A phenylalanine set in a loop, just past a strand methionine, is the most distinctive residue of the site considered here, which lies on a bacterial TfoX N-terminal domain-containing protein. The binder is a helical minibinder of 94 residues. All structures and binding effects described below come from computation, and none from experiment.

Target sequence: MPAKHDGFKDFVLDQLSDMSGVRCRAMFGGHGLYRGTAFFGIIHKGRLYFKVTPRTVARYKNHGMAPFRPNAKQTLSSFYEVPVEIIEDAEQVIDWAVASVPR

Starting binder sequence: SREEEPLLAMFLAIFAQIAIQAGGKATEEGYRQARNFIRSYLEEEIKKAEGEDREELKRVLERFERIVEAIRERAIGMNLEELERELERLAREL

Predicted starting complex, target first:
Amino acid sequence: MPAKHDGFKDFVLDQLSDMSGVRCRAMFGGHGLYRGTAFFGIIHKGRLYFKVTPRTVARYKNHGMAPFRPNAKQTLSSFYEVPVEIIEDAEQVIDWAVASVPR
Amino acid sequence: SREEEPLLAMFLAIFAQIAIQAGGKATEEGYRQARNFIRSYLEEEIKKAEGEDREELKRVLERFERIVEAIRERAIGMNLEELERELERLAREL
């Protein structure tokens, strides 16, 4: 993989291409995802995480997913890993992403 | 609208997430952990950046620090929704 490209990041953005207004910025040793000013996702070391609420977190846990830990001391408990099978289905990953945008 | 606004919003959202502890409310320790995490991260990114990217990050850090300082005592006891709302308000003012 070329040093200038993140193949997973490019794949995720491609899967989200039908979701309007998604932007990406390099952060946290990976990328932050947002729509307008609404920060909803994190791409880090080949994994995707979306913001959850108590009402949306169950489907992440049902897939055995865990909260994002940017380092040994910190856990961002409102961001859960998105399962690979969801990421690989553009319709589903967009559905999960839209549910992660605060409104 | 500034180029730095989406960055600032992202850092404030992360700050709020870390500041909330068990029980769903911000604590003094949570506030300190959140502020230290974001400051440390931005300081490292500033060291790696050059030119306008660096200056943009410096402005983001400066605004972040002003906002979280302004909310410091009032943040304690807020739930996530309250904290996010107040941070957004302060971001518009500062």

Each mutant is built on the running best, initially the starting design. Mutations are always in the binder, and target residues are identified as such.

## Mutant 1: M10->L and E56->N

Computationally, the binder carrying M10->L in helix 1 and E56->N in helix 3 binds less favorably than the starting design. Neither binder can be placed reliably on the target, so contacts cannot explain the difference. Both mutations are discarded.

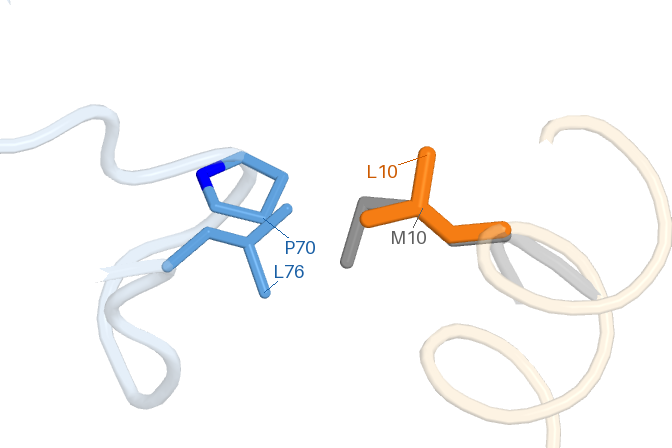
M10->L near target P70 and L76, with the old binder laid onto the new pose, the old side chain gray, the new one orange and target residues blue. Throughout, dashed lines are the polar contacts of just the one model drawn; the description keeps to bonds found in a majority of the models.

## Mutant 2: P6->M

Relative to the running best, the P6->M mutant is predicted to bind better, and it is carried forward. The binder now takes up a defined position, in which M6 of helix 1 rests against target R23, Y34 and T37 and its backbone hydrogen-bonds to that tyrosine. Methionine plausibly helps by offering a long, flexible nonpolar chain, and removing proline may also regularize the helix.

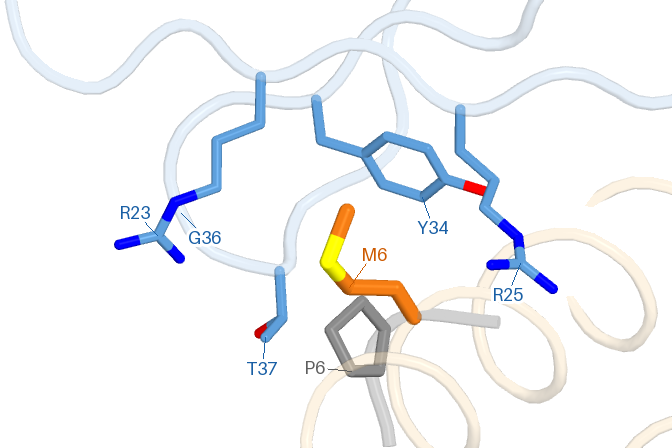
P6->M beside target R23, R25, Y34, G36 and T37.

## Mutant 3: I18->V and E84->A

One would expect the mutant with I18->V and E84->A to bind far more weakly than the running best, and it is dropped. Beforehand, I18 in helix 1 lies against target L76, and E84 in helix 4 forms a salt bridge with target K51. With the first shortened and the second uncharged, the binder has no dependable placement. Either loss, or both, could be responsible.

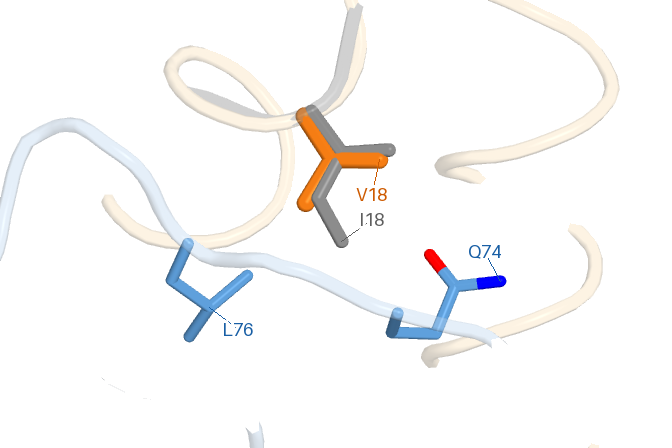
I18->V near target Q74 and L76, with the mutant laid onto the earlier design's pose.

## Mutant 4: L7->A and Y41->R

L7->A and Y41->R together are predicted to make a better binder than the running best, and both are kept. In helix 1, L7 touches target R25 and M27, whereas alanine reaches only R25. In helix 2, Y41 contacts target M27 and F28 and hydrogen-bonds to the F28 backbone, whereas arginine retains only the packing against F28. These reduced contacts do not explain the gain, and neither mutation can be credited alone.

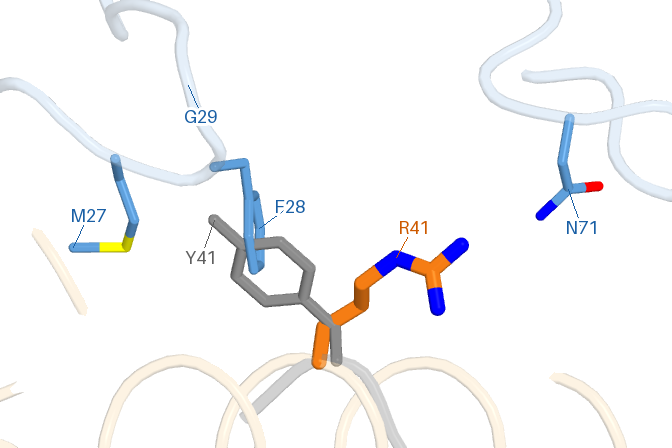
Y41->R beside target M27, F28, G29 and N71.

## Mutant 5: F37->Y

Predicted affinity following F37->Y is essentially unchanged, so the running best stands. F37 in helix 2 leans on target Q74, while tyrosine only grazes target N71 and Q74. The added hydroxyl finds no steady hydrogen-bond partner in this polar loop, which may be why it brings no benefit.

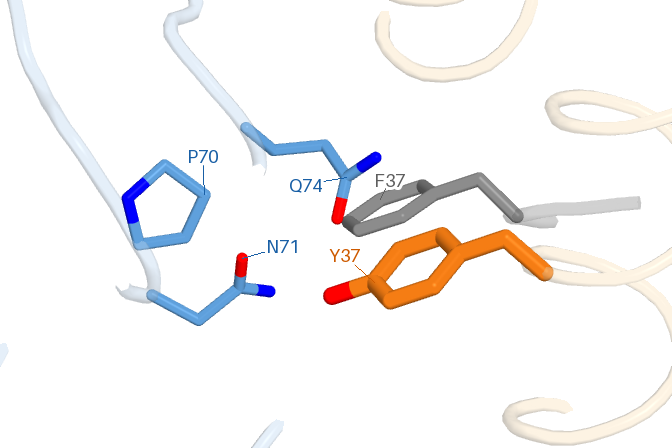
F37->Y beside target P70, N71 and Q74.

## Mutant 6: Q17->N

In the calculations, the binder carrying Q17->N binds more favorably than the running best and replaces it. Q17 in helix 1 hydrogen-bonds to the backbone of target S78 and touches S78 and F79. Asparagine, one methylene shorter, settles against target L76 and bonds to the backbone of S77 and S78 as well as the S78 side chain. The shorter reach appears to place the amide where this loop can best engage it.

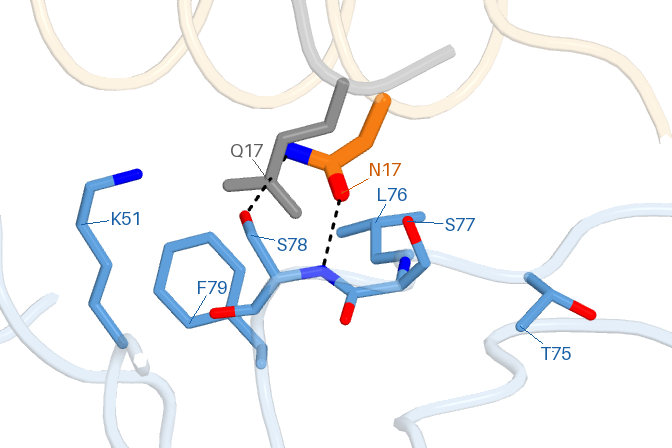
Q17->N among target K51, T75, L76, S77, S78 and F79.

## Mutant 7: A9->N, F37->Y and D53->E

Against the running best, the mutant combining A9->N, F37->Y and D53->E is predicted to bind better, and all three mutations are retained. A9 in helix 1 scarcely reaches target T37 and F39, but asparagine hydrogen-bonds to the T37 backbone. Binder position 37 goes from glancing contacts to packing against target Q74, and E53 in helix 3 brushes target R25, where aspartate has no lasting contact.

Elsewhere, binder E3 gains a backbone hydrogen bond to target R25, binder M10 meets target F28, and binder A7 leaves target R25. Since F37->Y alone is neutral on an earlier background, the new bond from N9 is an attractive explanation, though no mutant isolates it.

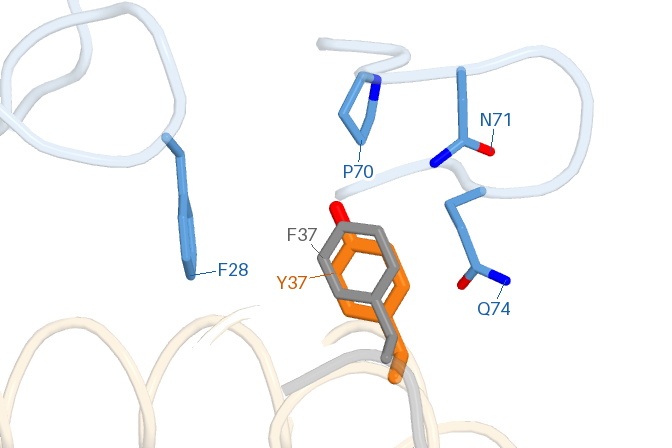
F37->Y with target F28, P70, N71 and Q74.

## Mutant 8: E56->F

The E56->F mutant would be expected to bind about as tightly as the running best, and it is not adopted. E56 in helix 3 forms a salt bridge with target R25, while phenylalanine finds no stable partner. Binder E3 and E45 lose hydrogen bonds to target R25 and F28 respectively, and binder M10 leaves F28, but binder R41 gains a bond to the F28 backbone. The salt bridge thus seems dispensable, or its loss is offset.

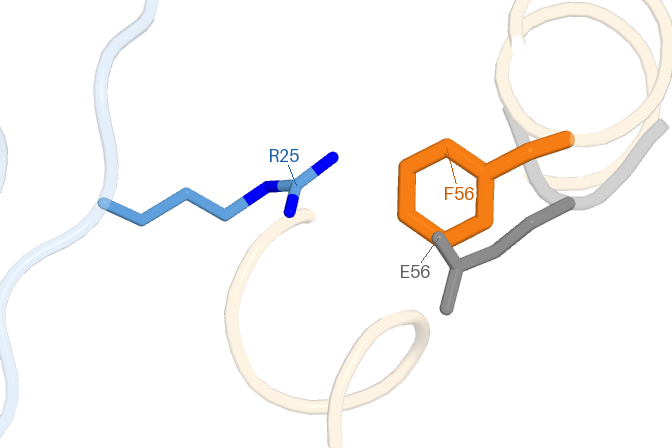
E56->F beside target R25.

## Mutant 9: M10->V

M10->V is predicted to give a far poorer binder than the running best, so methionine stays. From helix 1, M10 spans target F28, Y34 and F39. Valine touches target M27 and F39 instead, and binder E45 loses both its packing against M27 and its bond to the F28 backbone. A short, branched side chain presumably cannot fill this aromatic surface as methionine does, and valine is also less suited to a helix.

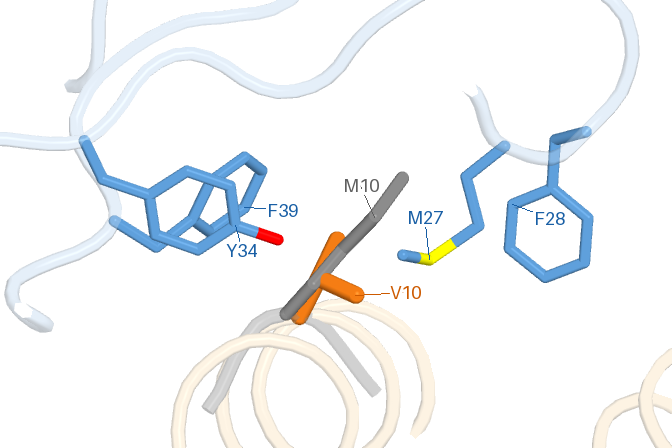
M10->V among target M27, F28, Y34 and F39.

## Mutant 10: R41->M and E45->D

Computed affinity following R41->M and E45->D, both in helix 2, turns out lower, and the pair is set aside. Methionine lies against target F28 as arginine does. E45, however, contacts target M27 and F28 and bonds to the F28 backbone, while aspartate hardly reaches F28. Binder E3 also loses its bond to target R25, although binder M10 and N17 gain contact with target M27 and F79 respectively. The shortened acid is the likelier cause, but it is not tested alone.

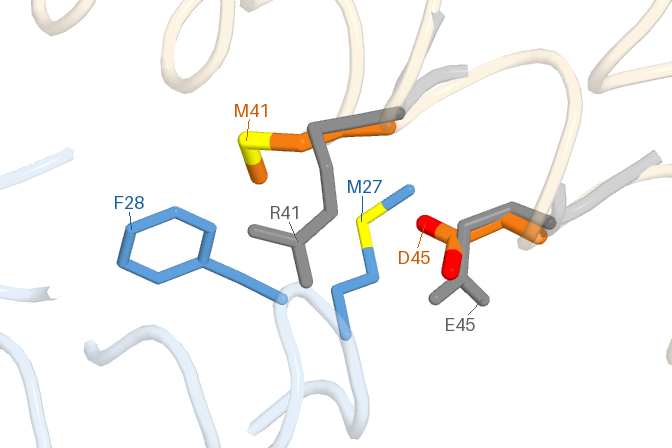
E45->D and R41->M beside target M27 and F28.

## Mutant 11: E3->R, N17->E and L57->A

Relative to the running best, the mutant with E3->R, N17->E and L57->A is predicted to bind much worse, and it is rejected. E3 in helix 1 makes a salt bridge and a backbone hydrogen bond with target R25, and arginine replaces these with an encounter between positive charges. E17 keeps the hydrogen bonds to the target's serines and adds a salt bridge to target K51, while A57 in helix 3 gives up faint contacts with target R25 and M27.

Binder I18 also leaves target L76, and binder E45 loses its bond to target F28. Charge repulsion is a reasonable suspect, but the longer residue at position 17 may disturb its neighbors despite its own favorable contacts.

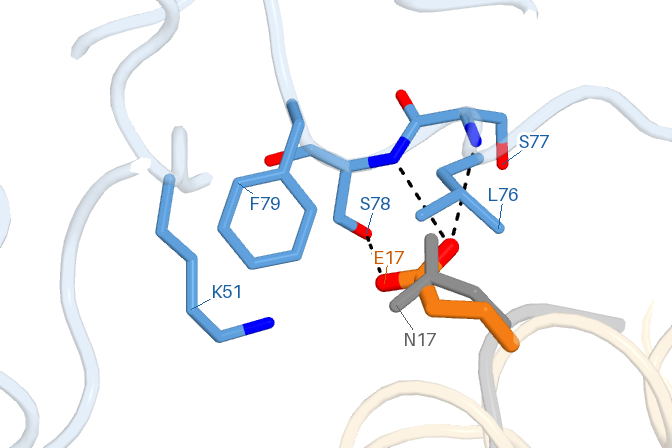
N17->E among target K51, L76, S77, S78 and F79.

## Mutant 12: E5->Y and M10->Y

One would expect E5->Y with M10->Y to weaken binding compared with the running best, and neither is kept. Binder position 5 rests on target T37 with either side chain. Y10 gains target M27 and G32 and keeps F28 and F39, but loses Y34. Meanwhile binder I14 parts from target F28, binder E45 from target M27, and binder E3 loses its bond to target R25. The rigid ring may displace its neighbors, though a cost from E5->Y cannot be excluded.

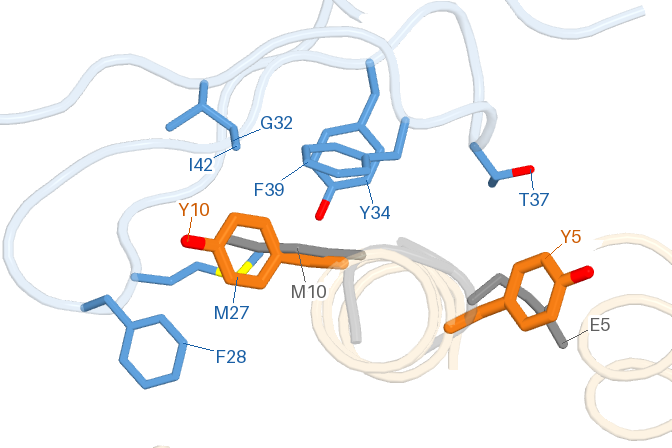
M10->Y and E5->Y with target M27, F28, G32, Y34, T37 and F39.

## Mutant 13: N17->Q

With N17->Q, the design is expected to be a poorer binder than the running best, so asparagine remains. Glutamine again touches target S78 and F79 and bonds to the S78 backbone, forfeiting the contact with L76 and the bonds to the S77 backbone and S78 side chain. This reversal of mutant 6, on a newer background, supports the inference that the amide's reach matters.

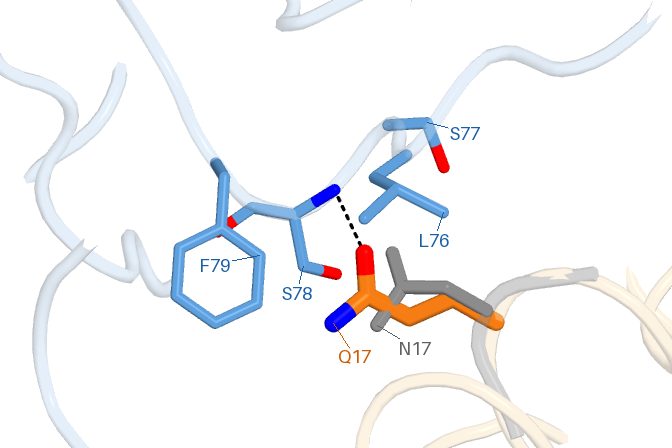
N17->Q beside target L76, S77, S78 and F79.

## Mutant 14: F11->V

Modelled affinity following F11->V comes out higher, and this mutant becomes the running best. F11 in helix 1 covers target M27 and F28, whereas valine touches only F28. Binder A7 and M10 now reach target M27, with M10 leaving F28, and binder R41 gains a hydrogen bond to the F28 backbone. Removing the bulky ring seemingly lets the surrounding residues fit more closely around this part of the target.

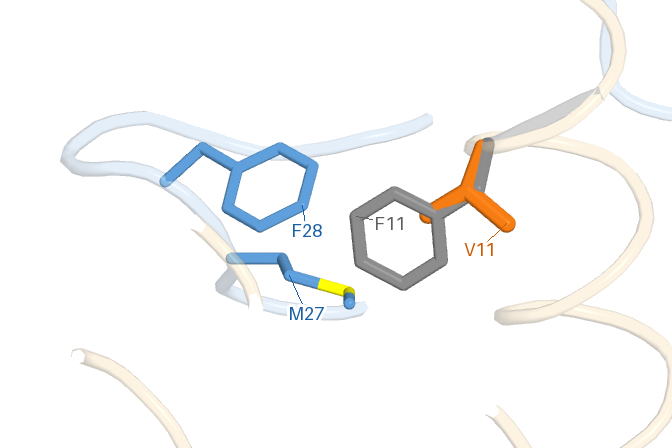
F11->V beside target M27 and F28.

## Mutant 15: M6->Q, M10->W and N17->I

Computationally, the binder carrying M6->Q, M10->W and N17->I binds far less favorably than the running best, and it is discarded. In the running best, both methionines lie against target Y34, and N17 bonds to target S77 and S78. The mutant has no trustworthy binding geometry. Added polarity at position 6, added bulk at 10 and loss of the amide at 17 could each contribute.

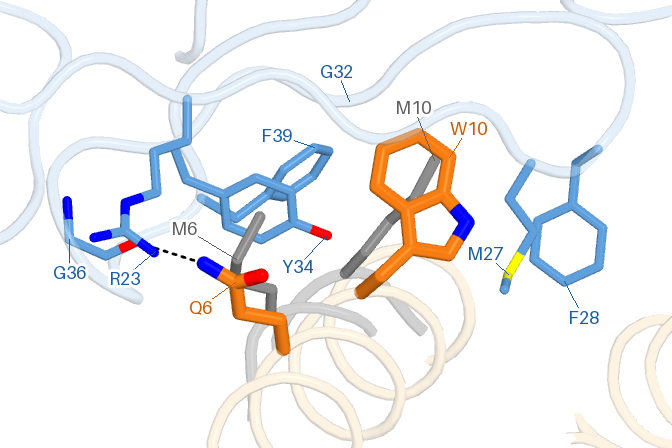
M10->W and M6->Q with target R23, M27, F28, G32, Y34, G36 and F39.

## Mutant 16: R2->E

The R2->E mutant is predicted to bind about the same as the running best, which is retained. R2, at the start of helix 1, touches target R23 despite their like charges. Glutamate forms a salt bridge with that arginine and contacts target T37, and binder E3 also pairs with target R23. The improved charge match brings no evident gain, perhaps because ion pairs at a helix end compete with water.

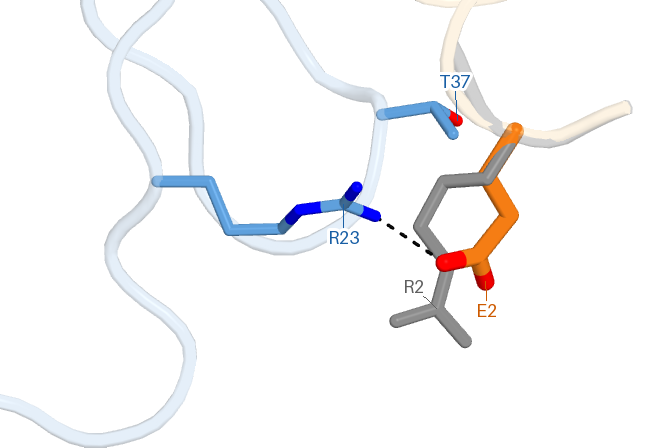
R2->E beside target R23 and T37.

## Mutant 17: R41->D

The R41->D mutant is expected to hold the target more weakly than the running best, so arginine is kept. Aspartate still touches target F28 but lacks arginine's hydrogen bond to its backbone. Binder L42 and E45 lose their packing against that phenylalanine as binder M10 and Y37 gain it, and binder E3 loses its bond to target R25. A short acid one turn from binder E45 may unsettle how helix 2 meets the loop.

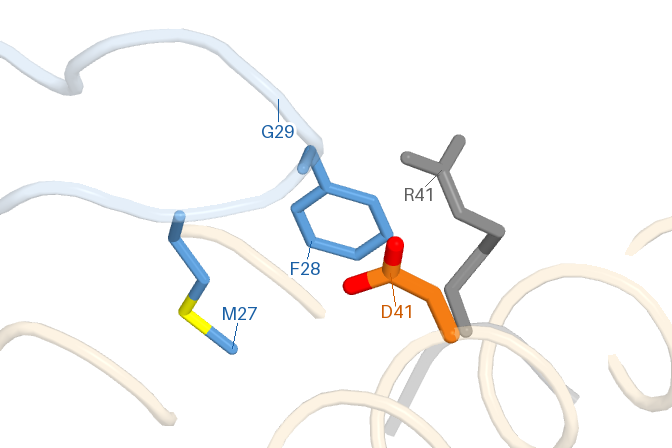
R41->D beside target M27, F28 and G29.

## Mutant 18: M6->Y

M6->Y is predicted to yield a poorer binder than the running best and is not carried forward. Tyrosine reproduces methionine's contacts with target R23, Y34 and T37, including the backbone hydrogen bond. The differences lie nearby, where binder M10 loses target Y34 and binder R2 shifts from target R23 to T37. The ring may therefore keep its own contacts at the expense of its neighbor's.

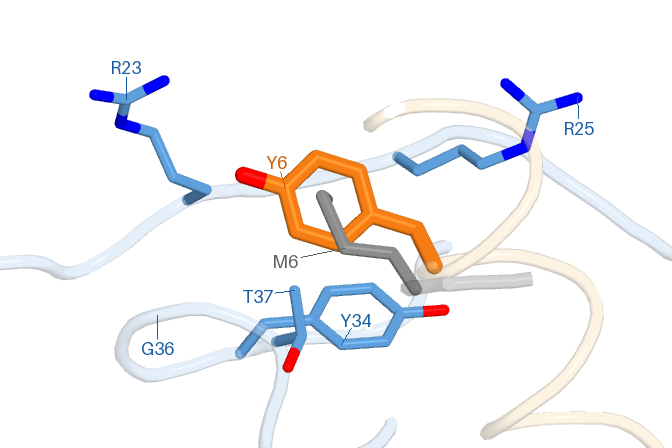
M6->Y among target R23, R25, Y34, G36 and T37.

## Mutant 19: E3->Q and I14->V

Predicted affinity following E3->Q and I14->V is about the same, and the running best is left in place. Glutamine keeps the backbone bond to target R25 and exchanges the salt bridge for a hydrogen bond. Further along helix 1, V14 keeps isoleucine's contact with target L76 but loses F28. These conservative changes appear tolerable, at least together.

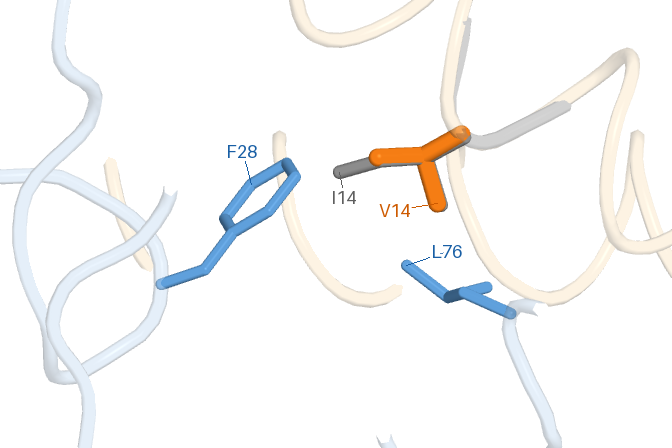
I14->V beside target F28 and L76.

## What the target favors

The overall best design is mutant 14, which carries P6->M, L7->A, A9->N, F11->V, Q17->N, F37->Y, Y41->R and D53->E. It has a confidently modelled interface and is predicted to bind far better than the starting design.

Final binder sequence: SREEEMALNMVLAIFANIAIQAGGKATEEGYRQARNYIRSRLEEEIKKAEGEEREELKRVLERFERIVEAIRERAIGMNLEELERELERLAREL

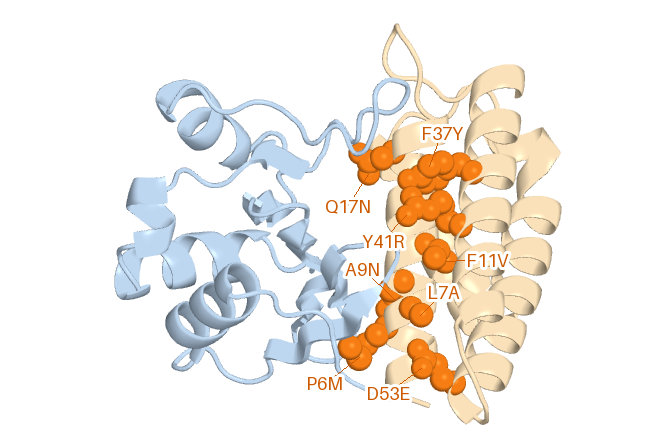
The final complex, with the target pale blue, the binder pale orange and side chains that differ from the start as orange spheres.

The predictions favor an interface carried mainly by binder helix 1. Flexible methionines suit position 6, against target R23, Y34 and T37, and position 10, against target M27, Y34 and F39. Position 11 does better with a compact valine than with phenylalanine, and position 17 with asparagine than with glutamine, opposite target S77 and S78. Aliphatic residues at 14 and 18 cover target L76.

Helix 2 completes the enclosure of target F28, where the predictions favor arginine at binder position 41 and, less certainly, glutamate at 45, both long enough to bond to the loop backbone. Binder N9, I18 and E84 are worth retaining, although the evidence for each comes from combined mutations. Charge pairing with target R23 and R25 seems to matter less, since such salt bridges come and go with little predicted effect.

The computed results argue most directly against valine at binder position 10, tyrosine at 6 and aspartate at 41. More tentatively, they also argue against large rings at 10 and a positive charge at 3, facing target R25.